Biochemist: The target is a DUF4829 domain-containing protein from Acetoanaerobium: MENSEALKVLHHLEDLLKQEDNKAIYDLMTHDFKSRVGMDHYLRLEKYRLNLSLPLCLVHIYEASDEKMMLRVKQESKSDHESFANILFVKEEEMWKLSGVLT

The starting nanobody, numbered sequentially along its chain, is: EVQLVESGGGLVQPGGSLTLSCAASGSIIDLDTVAWYRQAPGKKRELVAGIIFGEIIIYMDSVKGRFTISRDNAKNSVYLQMNSLRAEDTAVYYCAAVGPDDGGINIELKYWGQGTLVTVSS

Predicted complex (target, then binder):
């Protein structure tokens, strides 16, 4: 995968997070997630807020296949220690959809 | 209910090797997302190696090339092969696995083992 594609995906997610546009973030979720969690339910529950602290800086791209990737990012930390997160994407219909966040 | 049990820890000289094993028992779980963490005395627990979505393999920088994570789904087991061990690898090593799918988006490692001690010393 080219770094420019991964950066575009990351920047798009970061922009939505900055805007707190949770409806748009929901649209970025996988079909499987949306089939189990409706928009109203998604908007109400804290467990669906992404565990990410802005700003995000891309550190590494892990590509498991043409349809699965994970972006390792450095994120804002309130301590002296660096904080990282891993953002997982699955490709659906030529678009990268958010599958999960591992910290 | 799932239980994770680590084994294979011990005392080893610098440059030596150990294989850690993690056996999952109780309910049958999918080991597509599993990880090894370690915690040295007085330090925060840190990710050592992980398998994500059954395909993506992660290593912390200091162990790349020395450690290998693997799994055997038929035995519900996860392994960590540790070679070229150094004093700074001394820690309690923990196996962790993702919990039941609760429909959330933040991946939660709910199942943790008791830990197995690795001591690298002359």
């Amino acid at each position: 995968m080219e770094n420019s594609e991964a950066l575009k995906v990351l920047h798009h997610l970061e922009d939505l997070l900055k805007q707190e546009d949770n409806k748009a973030i929901y649209d970025l979720m996988t079909h499987d997630f949306k089939s189990r969690v409706g928009m109203d339910h998604y908007l109400r529950l804290e467990k669906y807020r992404l565990n990410l602290s802005l700003p995000l800086c891309l550190v590494h791209i892990y590509e498991a296949s043409d349809e699965k990737m994970m972006l390792r990012v450095k994120q804002e930390s309130k301590s002296d220690h660096e904080s990282f997160a891993n953002i997982l994407f699955v490709k659906e219909e030529e678009m990268w959809k958010l599958s999960g966040v591992l910290t | 209910e799932v239980q994770l049990v680590e084994s294979g820890g011990g005392l080893v000289q610098p440059g030596g090797s150990l294989t850690l094993s993690c056996a999952a028992s109780g309910s049958i779980i999918d080991l597509d997302t599993v990880a090894w963490y370690r915690q040295a005395p007085g330090k925060k627990r840190e990710l050592v190696a992980g398998i994500i979505f059954g395909e993506i393999i992660i290593y912390m920088d200091s162990v790349k090339g020395r450690f290998t994570i693997s799994r055997d789904n038929a035995k519900n087991s996860v392994y960590l092969q540790m070679n070229s061990l150094r004093a700074e690898d001394t820690a309690v090593y923990y196996c962790a696995a993702v919990g039941p799918d609760d429909g959330g988006i933040n991946i939660e490692l709910k199942y943790w083992g008791q830990g197995t001690l690795v001591t690298v010393s002359s």

Structural biologist: All structures and binding effects here are computed estimates, and none has been tested by experiment.

Biochemist: True or false: the I52M/I56V variant would outperform the starting nanobody in binding the target.

Structural biologist: False, they are predicted to roughly tie, so the start remains the running best. In binder CDR2, Met52 reaches target Leu102 but gives up isoleucine's contacts with target Met70 and Leu88. Binder Val56 settles against target Lys68 and Leu88, whereas Ile56 only grazed the surface. These gains and losses may cancel.

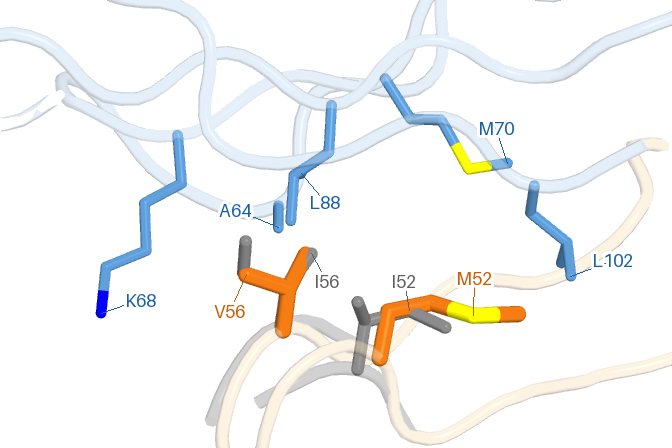
I52M/I56V near target Lys68, Met70, Leu88 and Leu102, with the old binder overlaid on the new pose, old side chains gray, new ones orange and target residues blue. These views use one predicted model apiece and draw its polar contacts as dashes; some don't hold up in repeat predictions, and the text doesn't count them.

Biochemist: Is binding preserved in the I52F variant?

Structural biologist: Preserved and improved in the prediction, making it the running best. Binder Phe52 keeps target Leu88 and trades Met70 for Leu102, so the ring may span these hydrophobic strand residues better. Binder Ile56 also gains target Val90, and binder Lys64 hydrogen-bonds to the backbone of target Glu63.

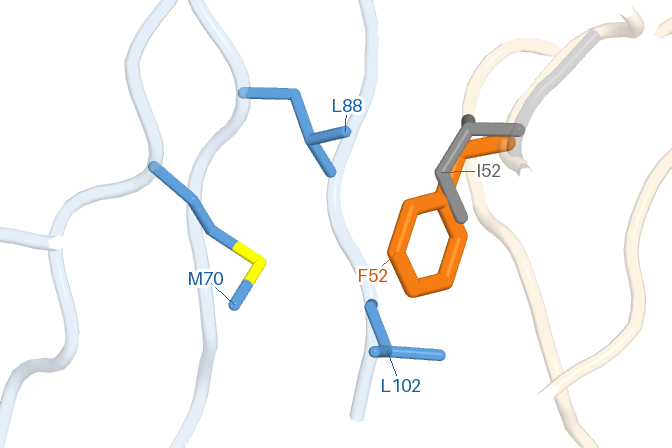
I52F near target Met70, Leu88 and Leu102, with the old binder overlaid on the new pose.

Biochemist: Tell me whether N106M affects binding.

Structural biologist: It seems to: predicted binding weakens, so it is dropped. Asn106, in binder CDR3, hydrogen-bonds to the backbone of a target loop at Lys47, Arg49 and Asn51. Methionine still lies against target Leu50 and Asn51, but lacks the amide for those bonds, which probably explains the loss.

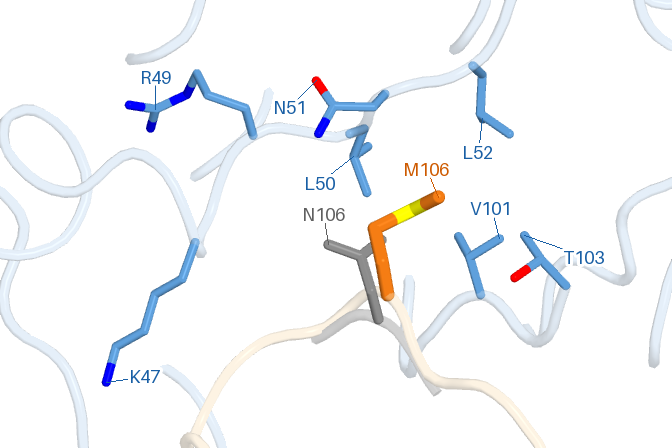
N106M beside target Lys47, Arg49, Leu50 and Asn51.

Biochemist: True or false: I56T would outperform the running best.

Structural biologist: False, the two are expected to bind about equally, and the running best stands. Binder Thr56, branched like isoleucine, retains target Lys68 and Leu88 while losing Val90. The position appears to tolerate a smaller, more polar side chain.

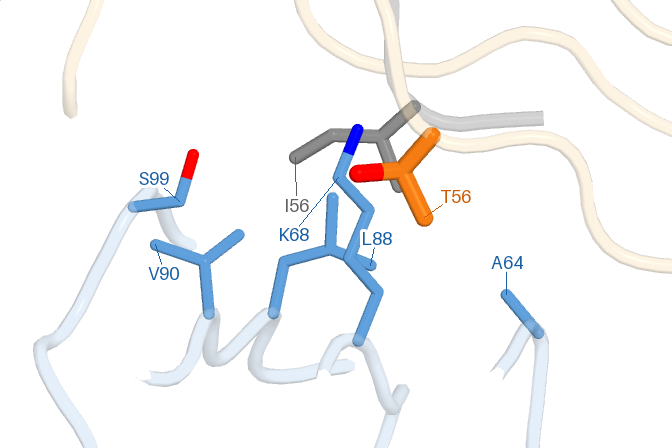
I56T with target Lys68, Leu88 and Val90.

Biochemist: Is binding preserved in Y59H/N106D?

Structural biologist: No, predicted binding is greatly reduced, and neither mutation is kept. Binder residue 59 only brushes target Tyr62 either way. Binder Asp106 hydrogen-bonds to target Asn51 but loses the bonds to the loop backbone. Aspartate cannot donate hydrogen bonds to backbone carbonyls, making it the likelier culprit, though it isn't isolated.

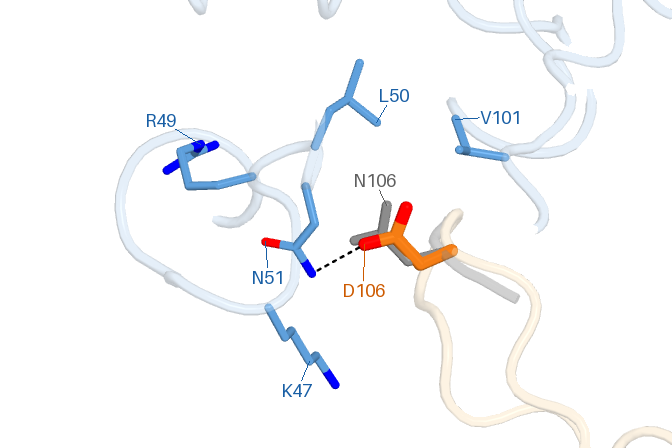
N106D beside target Lys47, Arg49 and Asn51.

Biochemist: Tell me whether D32L/F53N/I56T/I58F affects binding.

Structural biologist: It seems to: modeled binding improves, and all four enter the running best. Binder Asn53 replaces phenylalanine's packing with hydrogen bonds to target Ser99, including its backbone. Binder Phe58 leaves target Tyr62, keeps Ala64 and Met70, and adds Lys68, Met69 and Leu88. Binder Thr56 retains only target Lys68, while residue 32 in CDR1 makes no stable contact before or after. The new bonds and broader packing could both help, but their shares can't be separated.

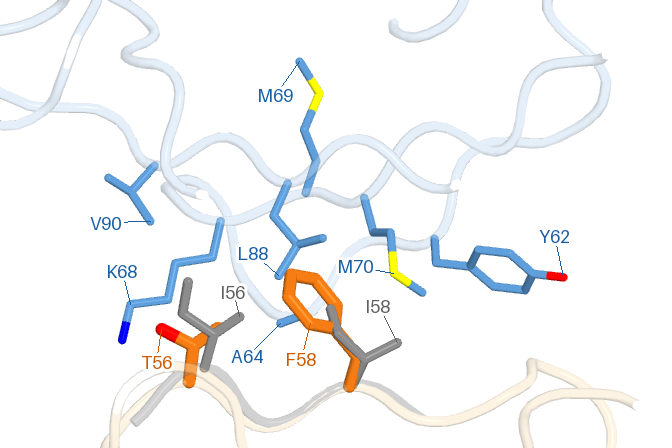
I56T/I58F among target Ala64, Lys68, Met69, Met70 and Leu88.

Biochemist: True or false: F58V/I105V would outperform the running best.

Structural biologist: False, it is predicted to underperform and is set aside. Of the ring's partners, binder Val58 keeps only target Met70. Binder Val105 preserves the backbone hydrogen bond with target Val101 but no longer reaches Phe33 or Ser99. It may underfill that largely hydrophobic site, although with both side chains shrinking the cause is unresolved.

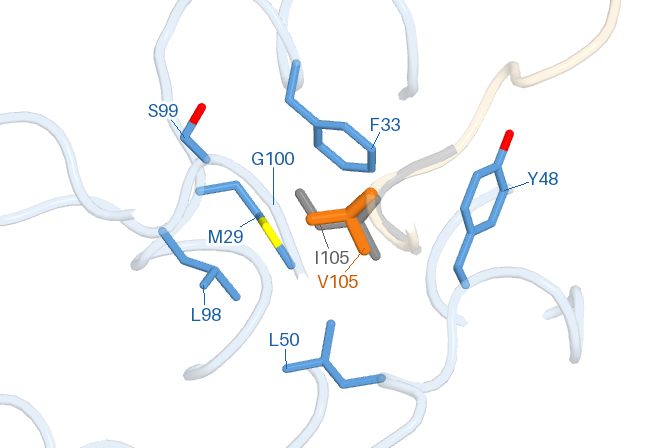
I105V among target Met29, Phe33, Leu50 and Leu98.

Biochemist: Does T56R/F58N preserve binding?

Structural biologist: No, computed binding falls sharply, so the running best stays. Binder Arg56 puts a positive charge close to target Lys68, where threonine was neutral. Binder Asn58 touches target Glu63 and Met70 but gives up the rest of the ring's contacts. Repulsion and lost hydrophobic packing may both contribute.

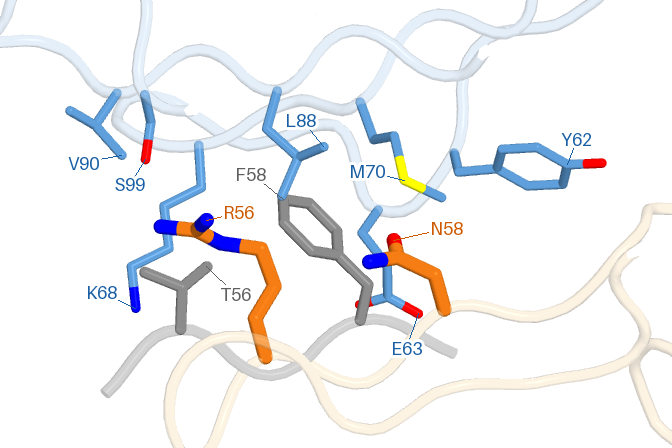
T56R/F58N near target Glu63, Lys68, Met70 and Val90.

Biochemist: Tell me whether T56D/Y59D/N106Y/L109I affects binding.

Structural biologist: It seems to: predicted binding weakens greatly, and none is carried forward. Binder Asp56 gains a salt bridge to target Lys68, binder Asp59 only skims the surface, and binder Ile109 keeps leucine's contact with target Leu102. Binder Tyr106 loses the backbone bonds to target Lys47 and Arg49, resting against Val101 and Thr103. That loss may outweigh any benefit from the salt bridge.

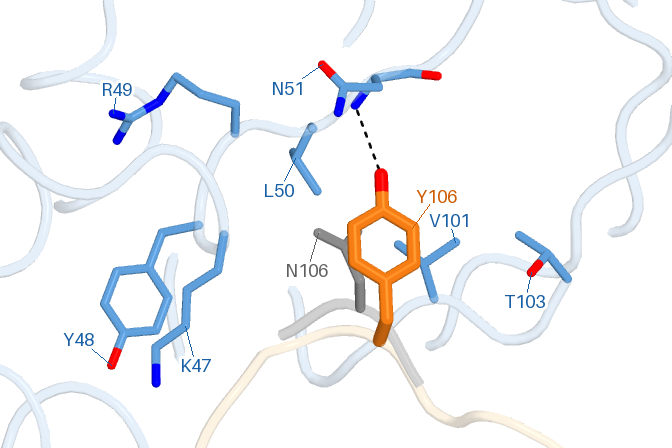
N106Y with target Lys47, Arg49, Asn51, Val101 and Thr103.

Biochemist: True or false: N106F alone would outperform the running best.

Structural biologist: False, it is expected to bind far more weakly and is discarded. Binder Phe106 loses all of asparagine's hydrogen bonds and merely grazes target Leu50 and Val101. Together with the methionine result, this suggests that hydrophobic bulk cannot replace an amide at this loop.

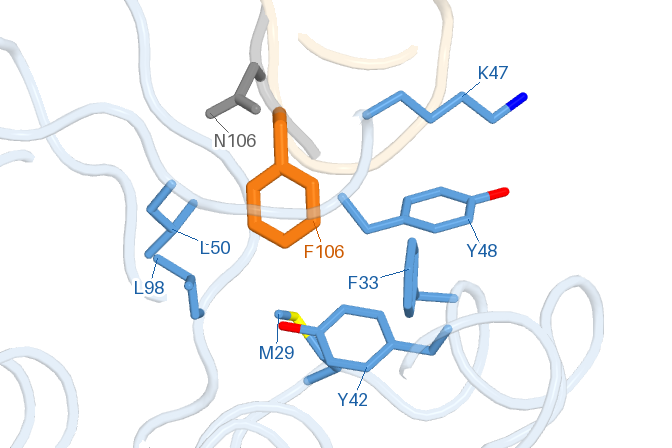
N106F with target Lys47, Tyr48 and Leu50.

Biochemist: Is binding preserved in N106D/I107V?

Structural biologist: No, it is predicted to be much weaker, so both are dropped. In the running best, binder Asn106 holds the loop, while binder Ile107 lies along target Gly100, Val101 and Leu102, pairing backbones with Val101. The variant has no reliable modeled placement, so its contacts can't explain the result.

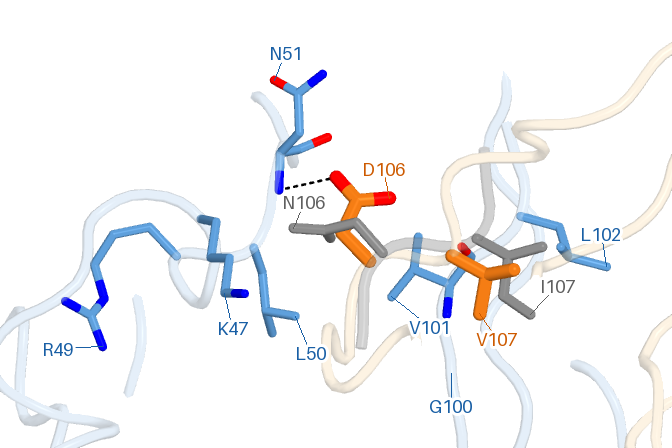
N106D/I107V with target Lys47, Asn51, Val101 and Leu102.

Biochemist: Tell me whether E55D affects binding.

Structural biologist: It seems to: modeled binding weakens, and glutamate stays. Binder Glu55 has no persistent target contact in the running best, and the shorter Asp55 scarcely reaches target Lys68. The contacts don't account for this one.

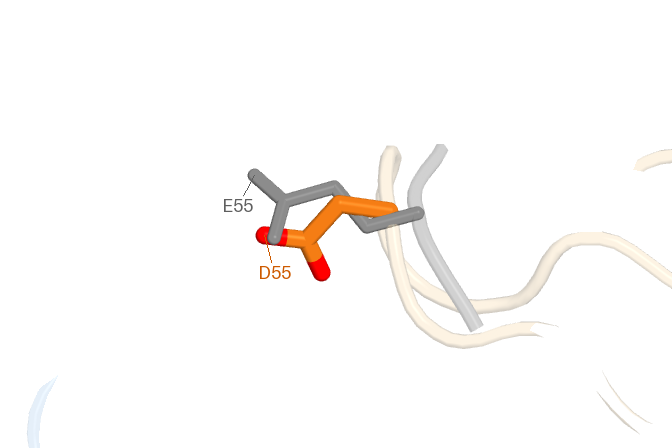
E55D, with no target residue close enough to draw.

Biochemist: True or false: T56M/F58L/G103P/N106D would outperform the running best.

Structural biologist: False, it underperforms in the prediction and isn't kept. Binder Met56 adds target Leu88, while binder Leu58 gains target Tyr62 but loses Lys68, Met69 and Leu88. Binder Pro103 loses glycine's backbone hydrogen bond to target Arg36, and binder Asp106 only brushes the loop. The missing CDR3 bonds are a plausible cause, but no mutation is isolated.

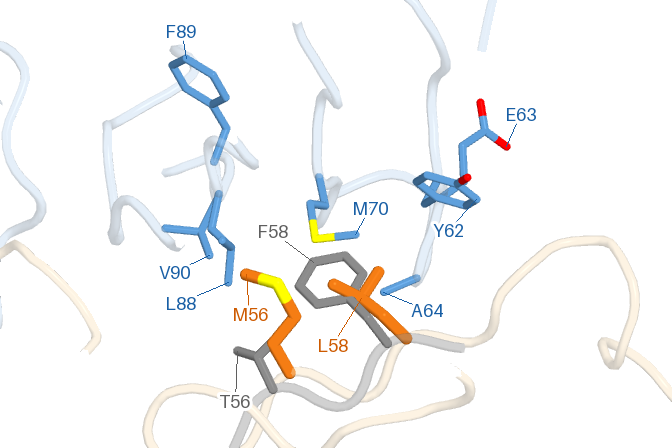
T56M/F58L near target Tyr62, Ala64, Met70 and Leu88.

Biochemist: Is binding preserved in F58V/L109F?

Structural biologist: Preserved and improved, by prediction, so it becomes the running best. Binder Val58 exchanges the ring's broad contacts for just target Glu63 and Met70, while binder Phe109 rests on target Leu102, as leucine did. Binder Tyr59 gains a backbone hydrogen bond to target Glu63, and binder Thr56 reaches target Leu88. The larger side chain at 109 may cover its partner better, or CDR2 may sit better. Since Val58 is acceptable here, I105V becomes the stronger suspect in F58V/I105V.

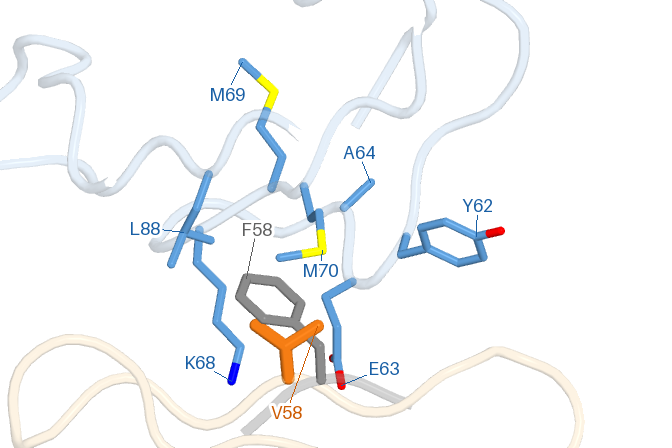
F58V near target Glu63, Lys68, Met70 and Leu88.

Biochemist: Tell me whether Y59E/N106D affects binding.

Structural biologist: It seems to: computed binding drops steeply, leaving the running best unchanged. Binder Glu59 loses the backbone bond to target Glu63, whose like charge may repel it. Binder Asp106 keeps a bond to the backbone of target Asn51 but loses those to Lys47 and Arg49. Binder Phe109 also comes away from target Leu102. Either mutation could contribute.

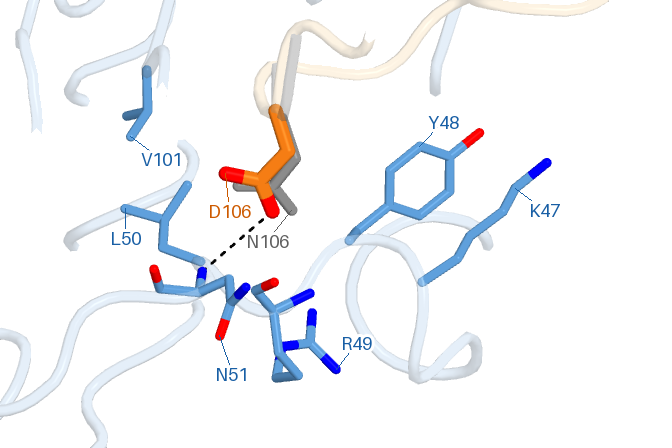
N106D with target Lys47, Arg49, Leu50 and Asn51.

Biochemist: True or false: I57Y/Y59R/G104Q/N106F would outperform the running best.

Structural biologist: False, it is predicted to fall far short and is not adopted. Binder Tyr57 trades a backbone bond to target Lys68 for packing against Met70 and Leu88. Binder Arg59 loses target Glu63, binder Gln104 makes only glancing contact, as glycine did, and binder Phe106 loses the loop hydrogen bonds. The whole nanobody shifts, so the loss may have several sources.

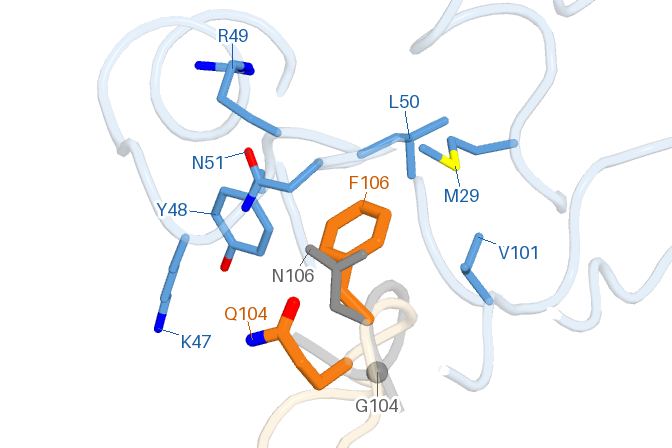
G104Q/N106F near target Lys47, Tyr48, Leu50 and Val101.

Biochemist: Which design is best overall?

Structural biologist: The one produced by F58V/L109F, which differs from the start by D32L/I52F/F53N/I56T/I58V/L109F. It is predicted to bind far better than the start, with a confidently modeled interface: EVQLVESGGGLVQPGGSLTLSCAASGSIIDLLTVAWYRQAPGKKRELVAGIFNGETIVYMDSVKGRFTISRDNAKNSVYLQMNSLRAEDTAVYYCAAVGPDDGGINIEFKYWGQGTLVTVSS

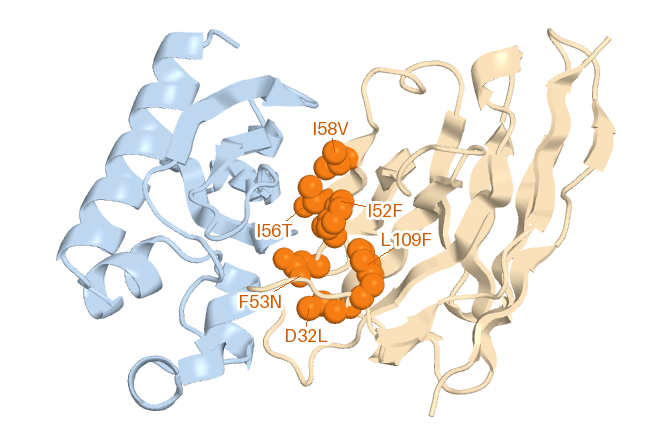
The final complex, with the target pale blue, the binder pale orange and side chains that differ from the start as orange spheres.

Biochemist: What does this target want from a binder?

Structural biologist: The predictions most clearly favor asparagine at binder position 106, bonding to the target backbone at Lys47, Arg49 and Asn51. Methionine and phenylalanine each weaken predicted binding alone, and every combination with aspartate or tyrosine there does too. On either side, binder Ile105 and Ile107 pair backbones with target Val101, and Ile105 fills the hydrophobic site at target Met29, Phe33, Leu50 and Leu98.

They also favor an aromatic ring at binder position 52, over target Met70, Leu88 and Leu102. Binder Asn53 at target Ser99 and binder Phe109 at target Leu102 are supported only in combinations. Binder position 56 accepts isoleucine or threonine, and improved variants carry hydrophobic phenylalanine or valine at 58.

The predictions argue against replacing binder Asn106 or shortening binder Glu55. More tentatively, since these mutations never occur alone, they disfavor trimming binder Ile105 or Ile107, replacing binder Tyr59, and placing like charges beside target Lys68 or Glu63.